Mutating a minibinder against a GNAT family protein

The starting design is a 63-residue minibinder with two helices, both lying against its target, a GNAT family protein from Bacillota.

Target sequence: MEIKGDRLVLKKLKREDLEFIYEMKKNPLVYYYEADEEPSKEKICKKHNSNLSRMEEYPEEYLIFLIQANQEDTPIGQVFIQLNWEEMREWEIGYEVHPDYWGKGYATEAVMMLVKYTFEELNAHKIVGFCNANNEKSAKLMERIGMNRDGLLREGRLWHKEWCDEYVYSILEKEYFNKKKSILKED

Starting binder sequence: LKLDVDDIFELRRLIEDFQRQMDWLDENYDPDSEEGKDILRRIEETFMRKLKSFLEVVMDDDQ

Here is the predicted structure of the unmutated complex.
């Protein structure tokens, strides 16, 4: 199963993608807002394998994709969607993009592709996203795709020996489908 | 078993999501009803699946 966009394709993550995922996650620019130190290769491998097993066992609750450029089959990053609360049809989205591909709109495009799939194919009511409040790029991405900031978790984590806040963003199905209608009317 | 800052943050979110769902269940359903029992099972299963995935990453392979 693939999700195709203008410049990108989302392909289900595979074990073979570990080399790229490792290279991306060990990059200091990638882990800066998530960890105080470079994650070990062992931990990155365990996370990769755990994510794949979870998708294989419960594909209706968890999907993770490699982000690839359409023309070159070049890996760019990864993006996931997971079910958080079945009765509320609430899902969570997360993403990472290799720094070589920042500043080109790729993260925004990939996230929107998966947001579209999650509302249109998974019958989601709400999609949430979290970010370190100091991560201005991630916060701006969530706002660009139409998410609203639901809240701020005051001093919710210790990060580089400082207490820092975490933002919670969300988008509702009504907001997504209203925006989709506006775009279609411009045709 | 060693939890870094990110692991502690992830674990806390997992527990808080579970607690929020349990609070909602207690407020909206009779705990002895068939509907309440079914919802409880789904909340617990989702929590346990996420917890298992988390532990697979942070626990040592030998133990």
């Amino acid at each position: 199963m693939e999700i195709k966009g203008d410049r990108l394709v989302l392909k289900k993550l595979k074990r073979e993608d570990l080399e790229f995922i490792y290279e991306m996650k060990k990059n200091p620019l990638v882990y800066y807002y998530e960890a105080d130190e470079e994650p070990s290769k062992e931990k990155i491998c365990k996370k990769h394998n755990s994510n794949l097993s979870r998708m294989e066992e419960y594909p209706e609750e968890y999907l993770i994709f490699l982000i690839q450029a359409n023309q070159e089959d070049t890996p760019i990053g990864q993006v996931f969607i997971q079910l958080n609360w079945e009765e509320m049809r609430e899902w969570e989205i997360g993403y990472e993009v290799h720094p070589d591909y920042w500043g080109k709109g790729y993260a925004t495009e990939a996230v929107m592709m998966l947001v579209k799939y999650t509302f249109e194919e998974l019958n989601a009511h709400k999609i949430v996203g979290f970010c370190n409040a100091n991560n201005e790029k991630s916060a701006k991405l969530m706002e660009r795709i139409g998410m609203n900031r639901d809240g701020l978790l005051r001093e919710g984590r210790l990060w580089h020996k400082e207490w820092c806040d975490e933002y919670v963003y969300s988008i509702l199905e009504k907001e997504y489908f209203n925006k989709k209608k506006s775009i279609l009317k411009e045709d | 078993l060693k939890l870094d800052v990110d692991d502690i943050f992830e674990l806390r979110r997992l527990i808080e999501d579970f607690q929020r769902q349990m609070d909602w269940l207690d407020e909206n359903y009779d705990p002895d009803s068939e509907e309440g029992k079914d919802i409880l099972r789904r909340i617990e299963e989702t929590f346990m699946r996420k917890l298992k995935s988390f532990l697979e990453v942070v626990m040592d392979d030998d133990q």

The first helix reaches the target strands carrying W85 and R157, while the second meets the target helix running through K43 and R54. Every structure and binding effect here is a computed estimate, not a measurement. Each mutant is made from the template, meaning the best design so far, and compared with it. Residues belong to the binder unless marked as the target's.

1. M59W changes a loop residue whose backbone hydrogen-bonds to target K46. When it is introduced, predicted binding holds steady, and the template stays. Tryptophan keeps the bond, which presumably depends little on the side chain.

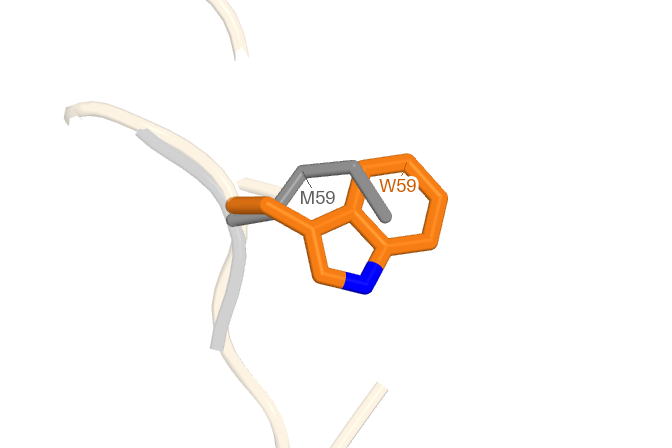
M59W, with no target residue close enough to draw; close-ups show old side chains in gray, new ones in orange and target residues in blue. Each close-up shows one of several predicted models, with close polar atoms joined by dashes; the text goes by what most predictions agree on, which may be fewer bonds.

2. Q21N shortens a first-helix residue that packs on target W85 and hydrogen-bonds to the backbone of target N84. Given this mutation, the binder is expected to bind worse, so Q21 stays. The mutant has no reliable modelled position, but asparagine may be too short to reach these partners.

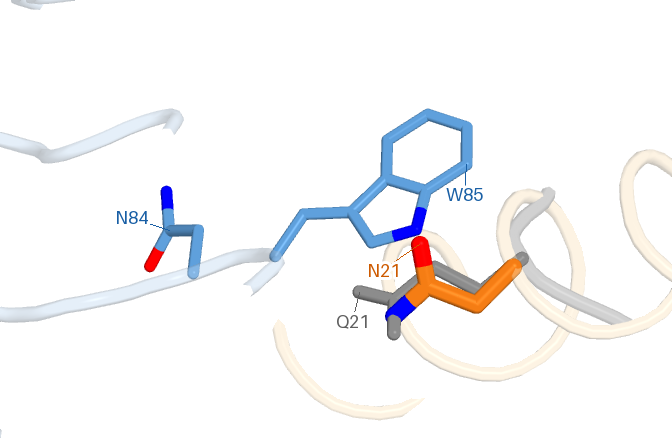
Q21N beside target N84 and W85.

3. F9I/R42V replaces a first-helix ring resting on target R157 and E166, and a second-helix arginine salt-bridged to target E86 and E87. The pair severely compromises predicted affinity and is dropped. The binder cannot be placed with confidence, and either mutation could be responsible.

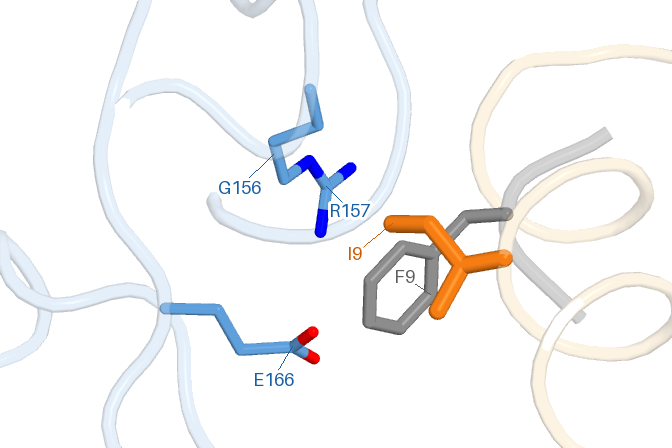
F9I beside target G156, R157 and E166.

4. R42Q changes only the arginine paired with target E86 and E87. With it in place, the binder is predicted to bind worse, so R42 remains. The binding arrangement is again uncertain, though neutral glutamine probably serves this acidic loop less well than a positive charge.

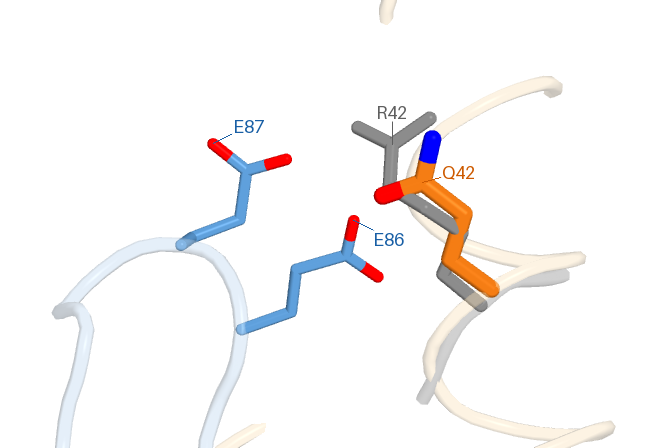
R42Q beside target E86 and E87.

5. F9Y adds a hydroxyl to the ring lying on target R157 and E166. When it enters the template, predicted binding improves, and it is carried forward. Tyrosine preserves that packing and hydrogen-bonds to target E166, which likely outweighs D6 losing its packing on target E34.

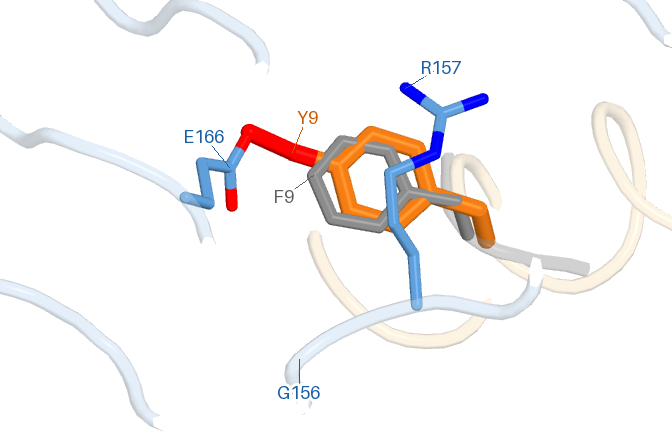
F9Y beside target G156, R157 and E166.

6. D4N/V5I alters a loop aspartate salt-bridged to target K43 and a first-helix valine that only grazes target D36 and L158. Given both, the binder is expected to bind worse, and neither is kept. I5 packs on target L158, but N4 hardly reaches target K43. The lost charge pair may matter more than the added packing.

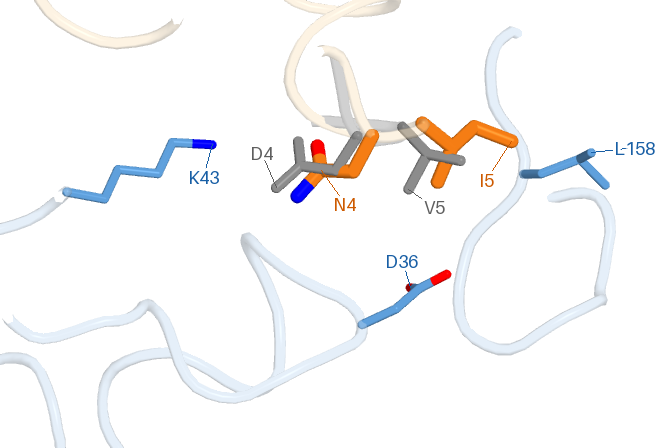
D4N/V5I beside target D36, K43 and L158.

7. D17N neutralizes a first-helix aspartate close to the similarly charged target E90. The mutation boosts predicted affinity and joins the template. N17 hydrogen-bonds to the backbone of target N84, while K50 gives up its own bond to that residue. The amide probably helps both by relieving repulsion and by supplying a hydrogen-bond donor.

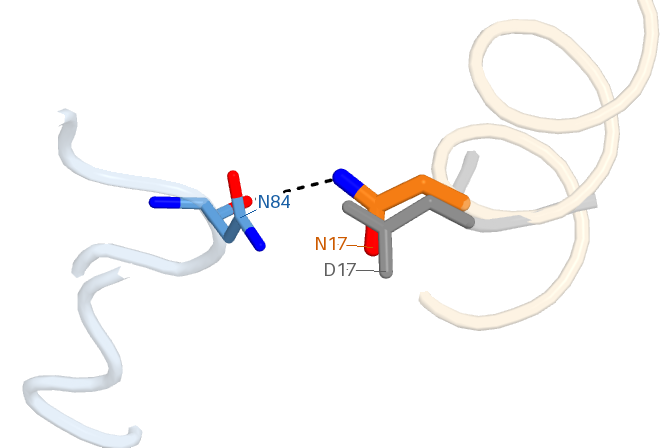
D17N beside target N84.

8. R12K/S53F changes a first-helix arginine bonded to the backbone of target G156 and a second-helix serine touching target R54. With both in place, the binder is predicted to bind better, and both are kept. K12 retains the bond. F53 spreads over target S53, R54 and Y58, and its backbone bonds to target S50. Nearby, K52 gains a salt bridge to target E57. Broader packing is a plausible cause, though neither mutation is tested alone.

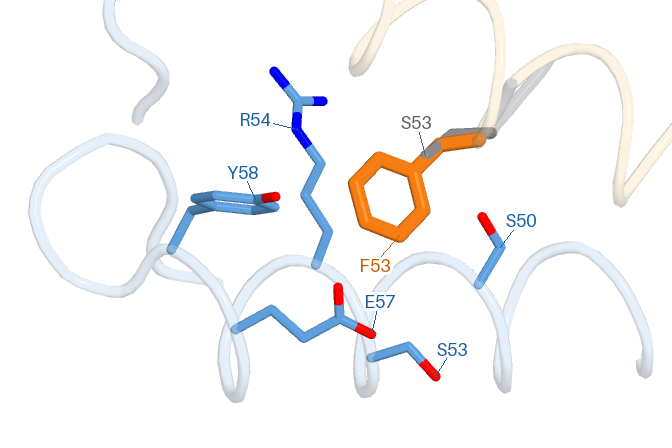
S53F beside target S50, S53, R54, E57 and Y58.

9. K50L replaces a second-helix lysine that hydrogen-bonds to the backbone of target L83 and sits near the positive target R54. When it is introduced, predicted binding declines sharply, so K50 stays. Leucine scarcely meets target R54, and V5, D6 and K12 lose contacts too. The backbone bond, which leucine's side chain cannot make, seems worth more than removing the repulsion.

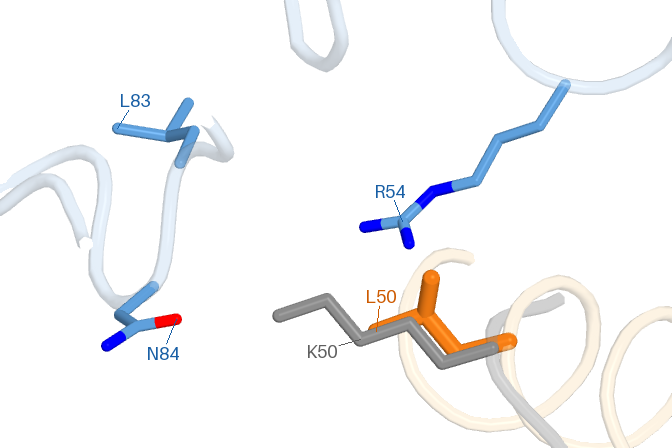
K50L beside target R54, L83 and N84.

10. E10D shortens a first-helix glutamate salt-bridged to target K47. Given this mutation, the binder is expected to bind about the same, and the template is unchanged. D10 has no stable target contact, suggesting that this bridge contributes little.

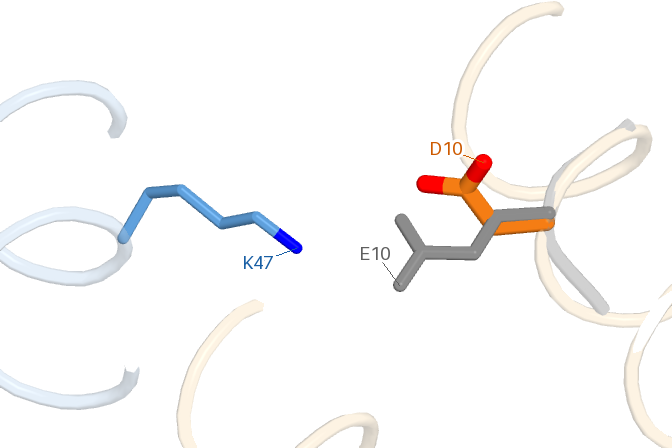
E10D beside target K47.

11. Y9F/M59Q removes the hydroxyl bonded to target E166 and changes the loop residue whose backbone meets target K46. The pair compromises predicted affinity and is set aside. Q59 keeps its backbone bond and F9 still packs, but the bond to target E166 disappears, as does N17's to target N84. The missing hydroxyl is the likelier cause, given mutant 5.

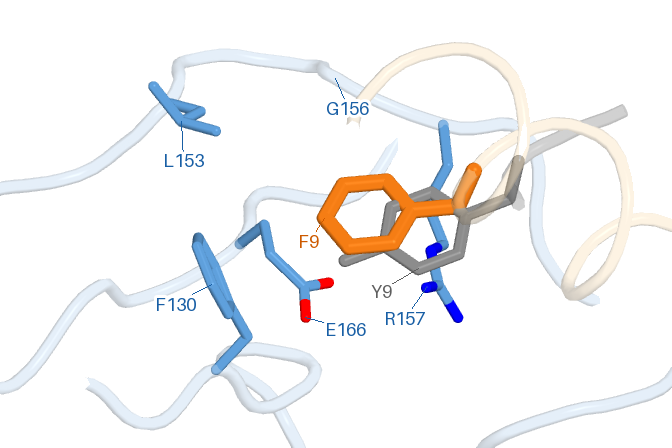
Y9F beside target F130, L153, G156, R157 and E166.

12. F53M puts a flexible chain in place of the ring covering target S53, R54 and Y58. With it, the binder is predicted to bind worse, so F53 remains. Methionine still touches target R54 and Y58 but loses target S50 and S53, and K52's salt bridge goes too. A broad, flat ring probably suits this helical surface better.

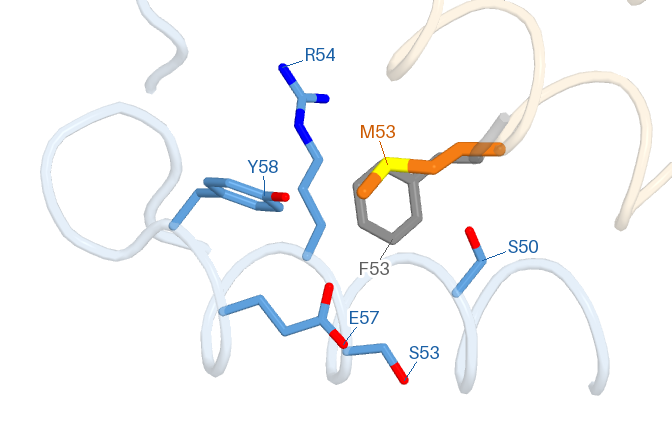
F53M beside target S50, S53, R54, E57 and Y58.

13. K50T/V57Q changes the lysine bonded to target L83 and a second-helix valine packed against target K43, K46 and K47. When both are introduced, predicted binding declines, and the template stands. Q57 hydrogen-bonds to target S50 and N51 but leaves target K43 and K46, while T50 loses the bond to target L83. Threonine may be too short, although the two effects cannot be separated.

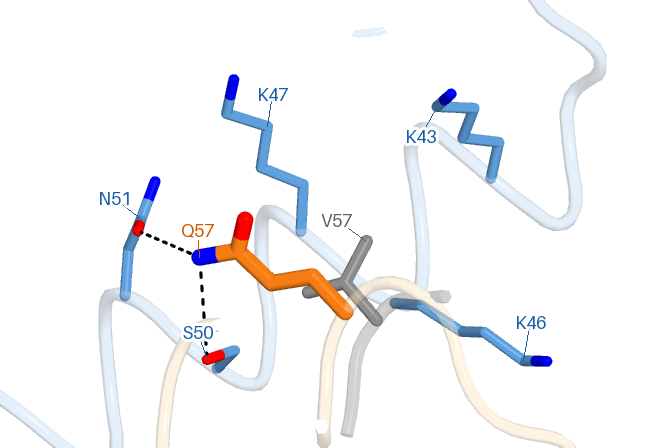
V57Q beside target K43, K46, K47, S50 and N51.

14. D4N/R20Y alters the aspartate paired with target K43 and a first-helix arginine that lies on target W85 and salt-bridges to target E90. Given both, the binder is expected to bind far worse, and neither is kept. N4 and Y20 only brush target K43 and W85, respectively. Losing both salt bridges, along with the hydrogen bonds from K12 and N17, could explain the drop.

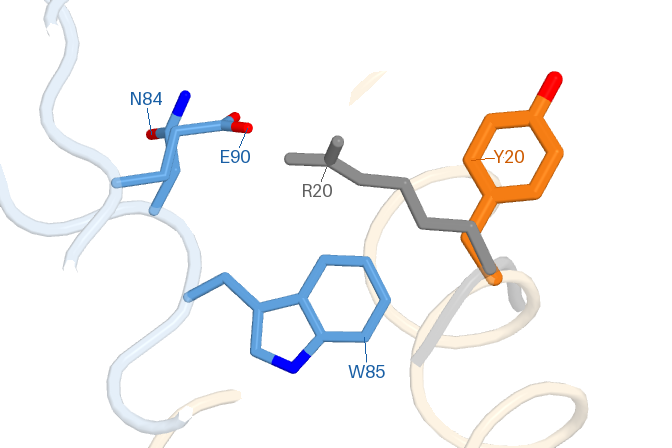
R20Y beside target N84, W85 and E90.

15. Q21Y enlarges the glutamine that meets target W85 and the backbone of target N84. The mutation severely compromises predicted affinity, so Q21 stays. Tyrosine keeps both contacts and adds packing on target N84, so its own contacts do not explain the result. Its bulk may disturb neighbors, since N17 loses its bond to that residue.

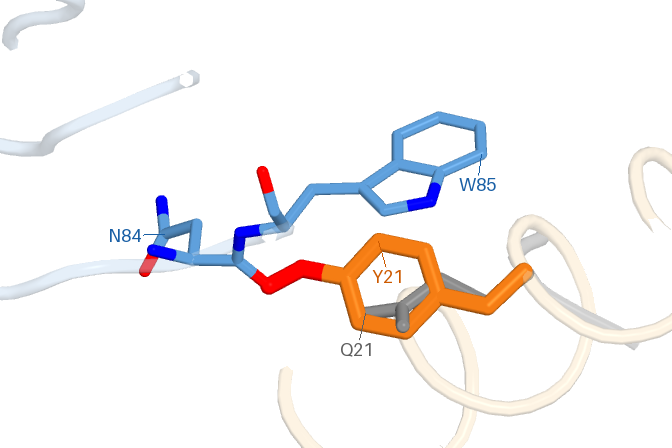
Q21Y beside target N84 and W85.

16. R20Y alone replaces the arginine touching target W85 and E90. With it in place, the binder is predicted to bind far worse, and R20 is retained. Tyrosine packs on target W85 but cannot form the salt bridge, pointing to the charge as important. This mutation could by itself account for mutant 14.

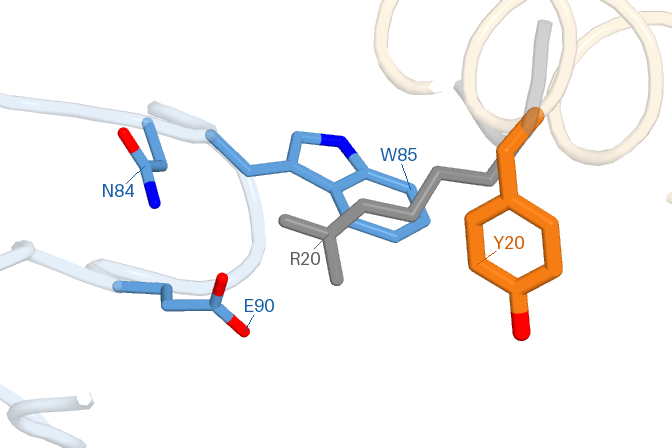
R20Y alone, beside target N84, W85 and E90.

17. D6N/K50R changes a first-helix aspartate that salt-bridges to target R157 but lies near the acidic target E34, and the lysine bonded to target L83. When both are introduced, predicted binding improves, and this becomes the template. N6 gives up the bridge and packs on target E34 without repulsion. R50 keeps its bond to target L83, adds one to target N84, and packs on target R54 despite their like charges. Relieved repulsion and arginine's extra donors may both contribute.

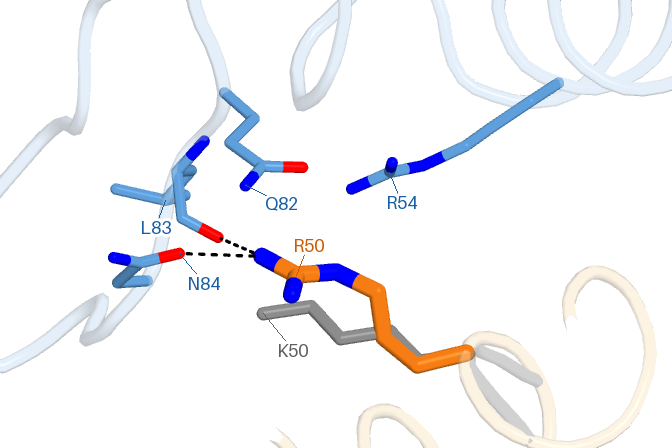
K50R beside target R54, Q82, L83 and N84.

The best design carries D6N/F9Y/R12K/D17N/K50R/S53F. It is predicted to bind far better than the starting design, with a confidently modelled interface.

Final binder sequence: LKLDVNDIYELKRLIENFQRQMDWLDENYDPDSEEGKDILRRIEETFMRRLKFFLEVVMDDDQ

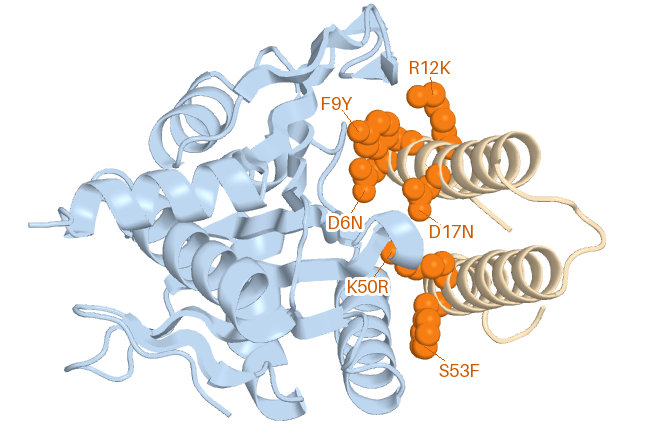
The final complex, with the target pale blue, the binder pale orange and the side chains that differ from the start as orange spheres.

The predictions favor a binder that surrounds the target stretch from L83 to E90 with well-fitted polar groups. That means arginines at 20 and 42 for its glutamates, asparagine at 17 and glutamine at 21 for its backbone, and a long hydrogen-bond donor, lysine or arginine, at 50. On either side, they favor aromatic rings: tyrosine at 9 to bond with target E166, and phenylalanine at 53 to cover target R54 and Y58. Asparagine at 6 and aspartate at 4 are more tentative preferences, since those positions change only in pairs, while 10 and 59 appear tolerant.

The changes to avoid, by these predictions, are removing the positive charge at 20 or 42, placing an acid at 17 beside target E90, shortening or enlarging Q21, and putting a short or hydrophobic side chain at 50.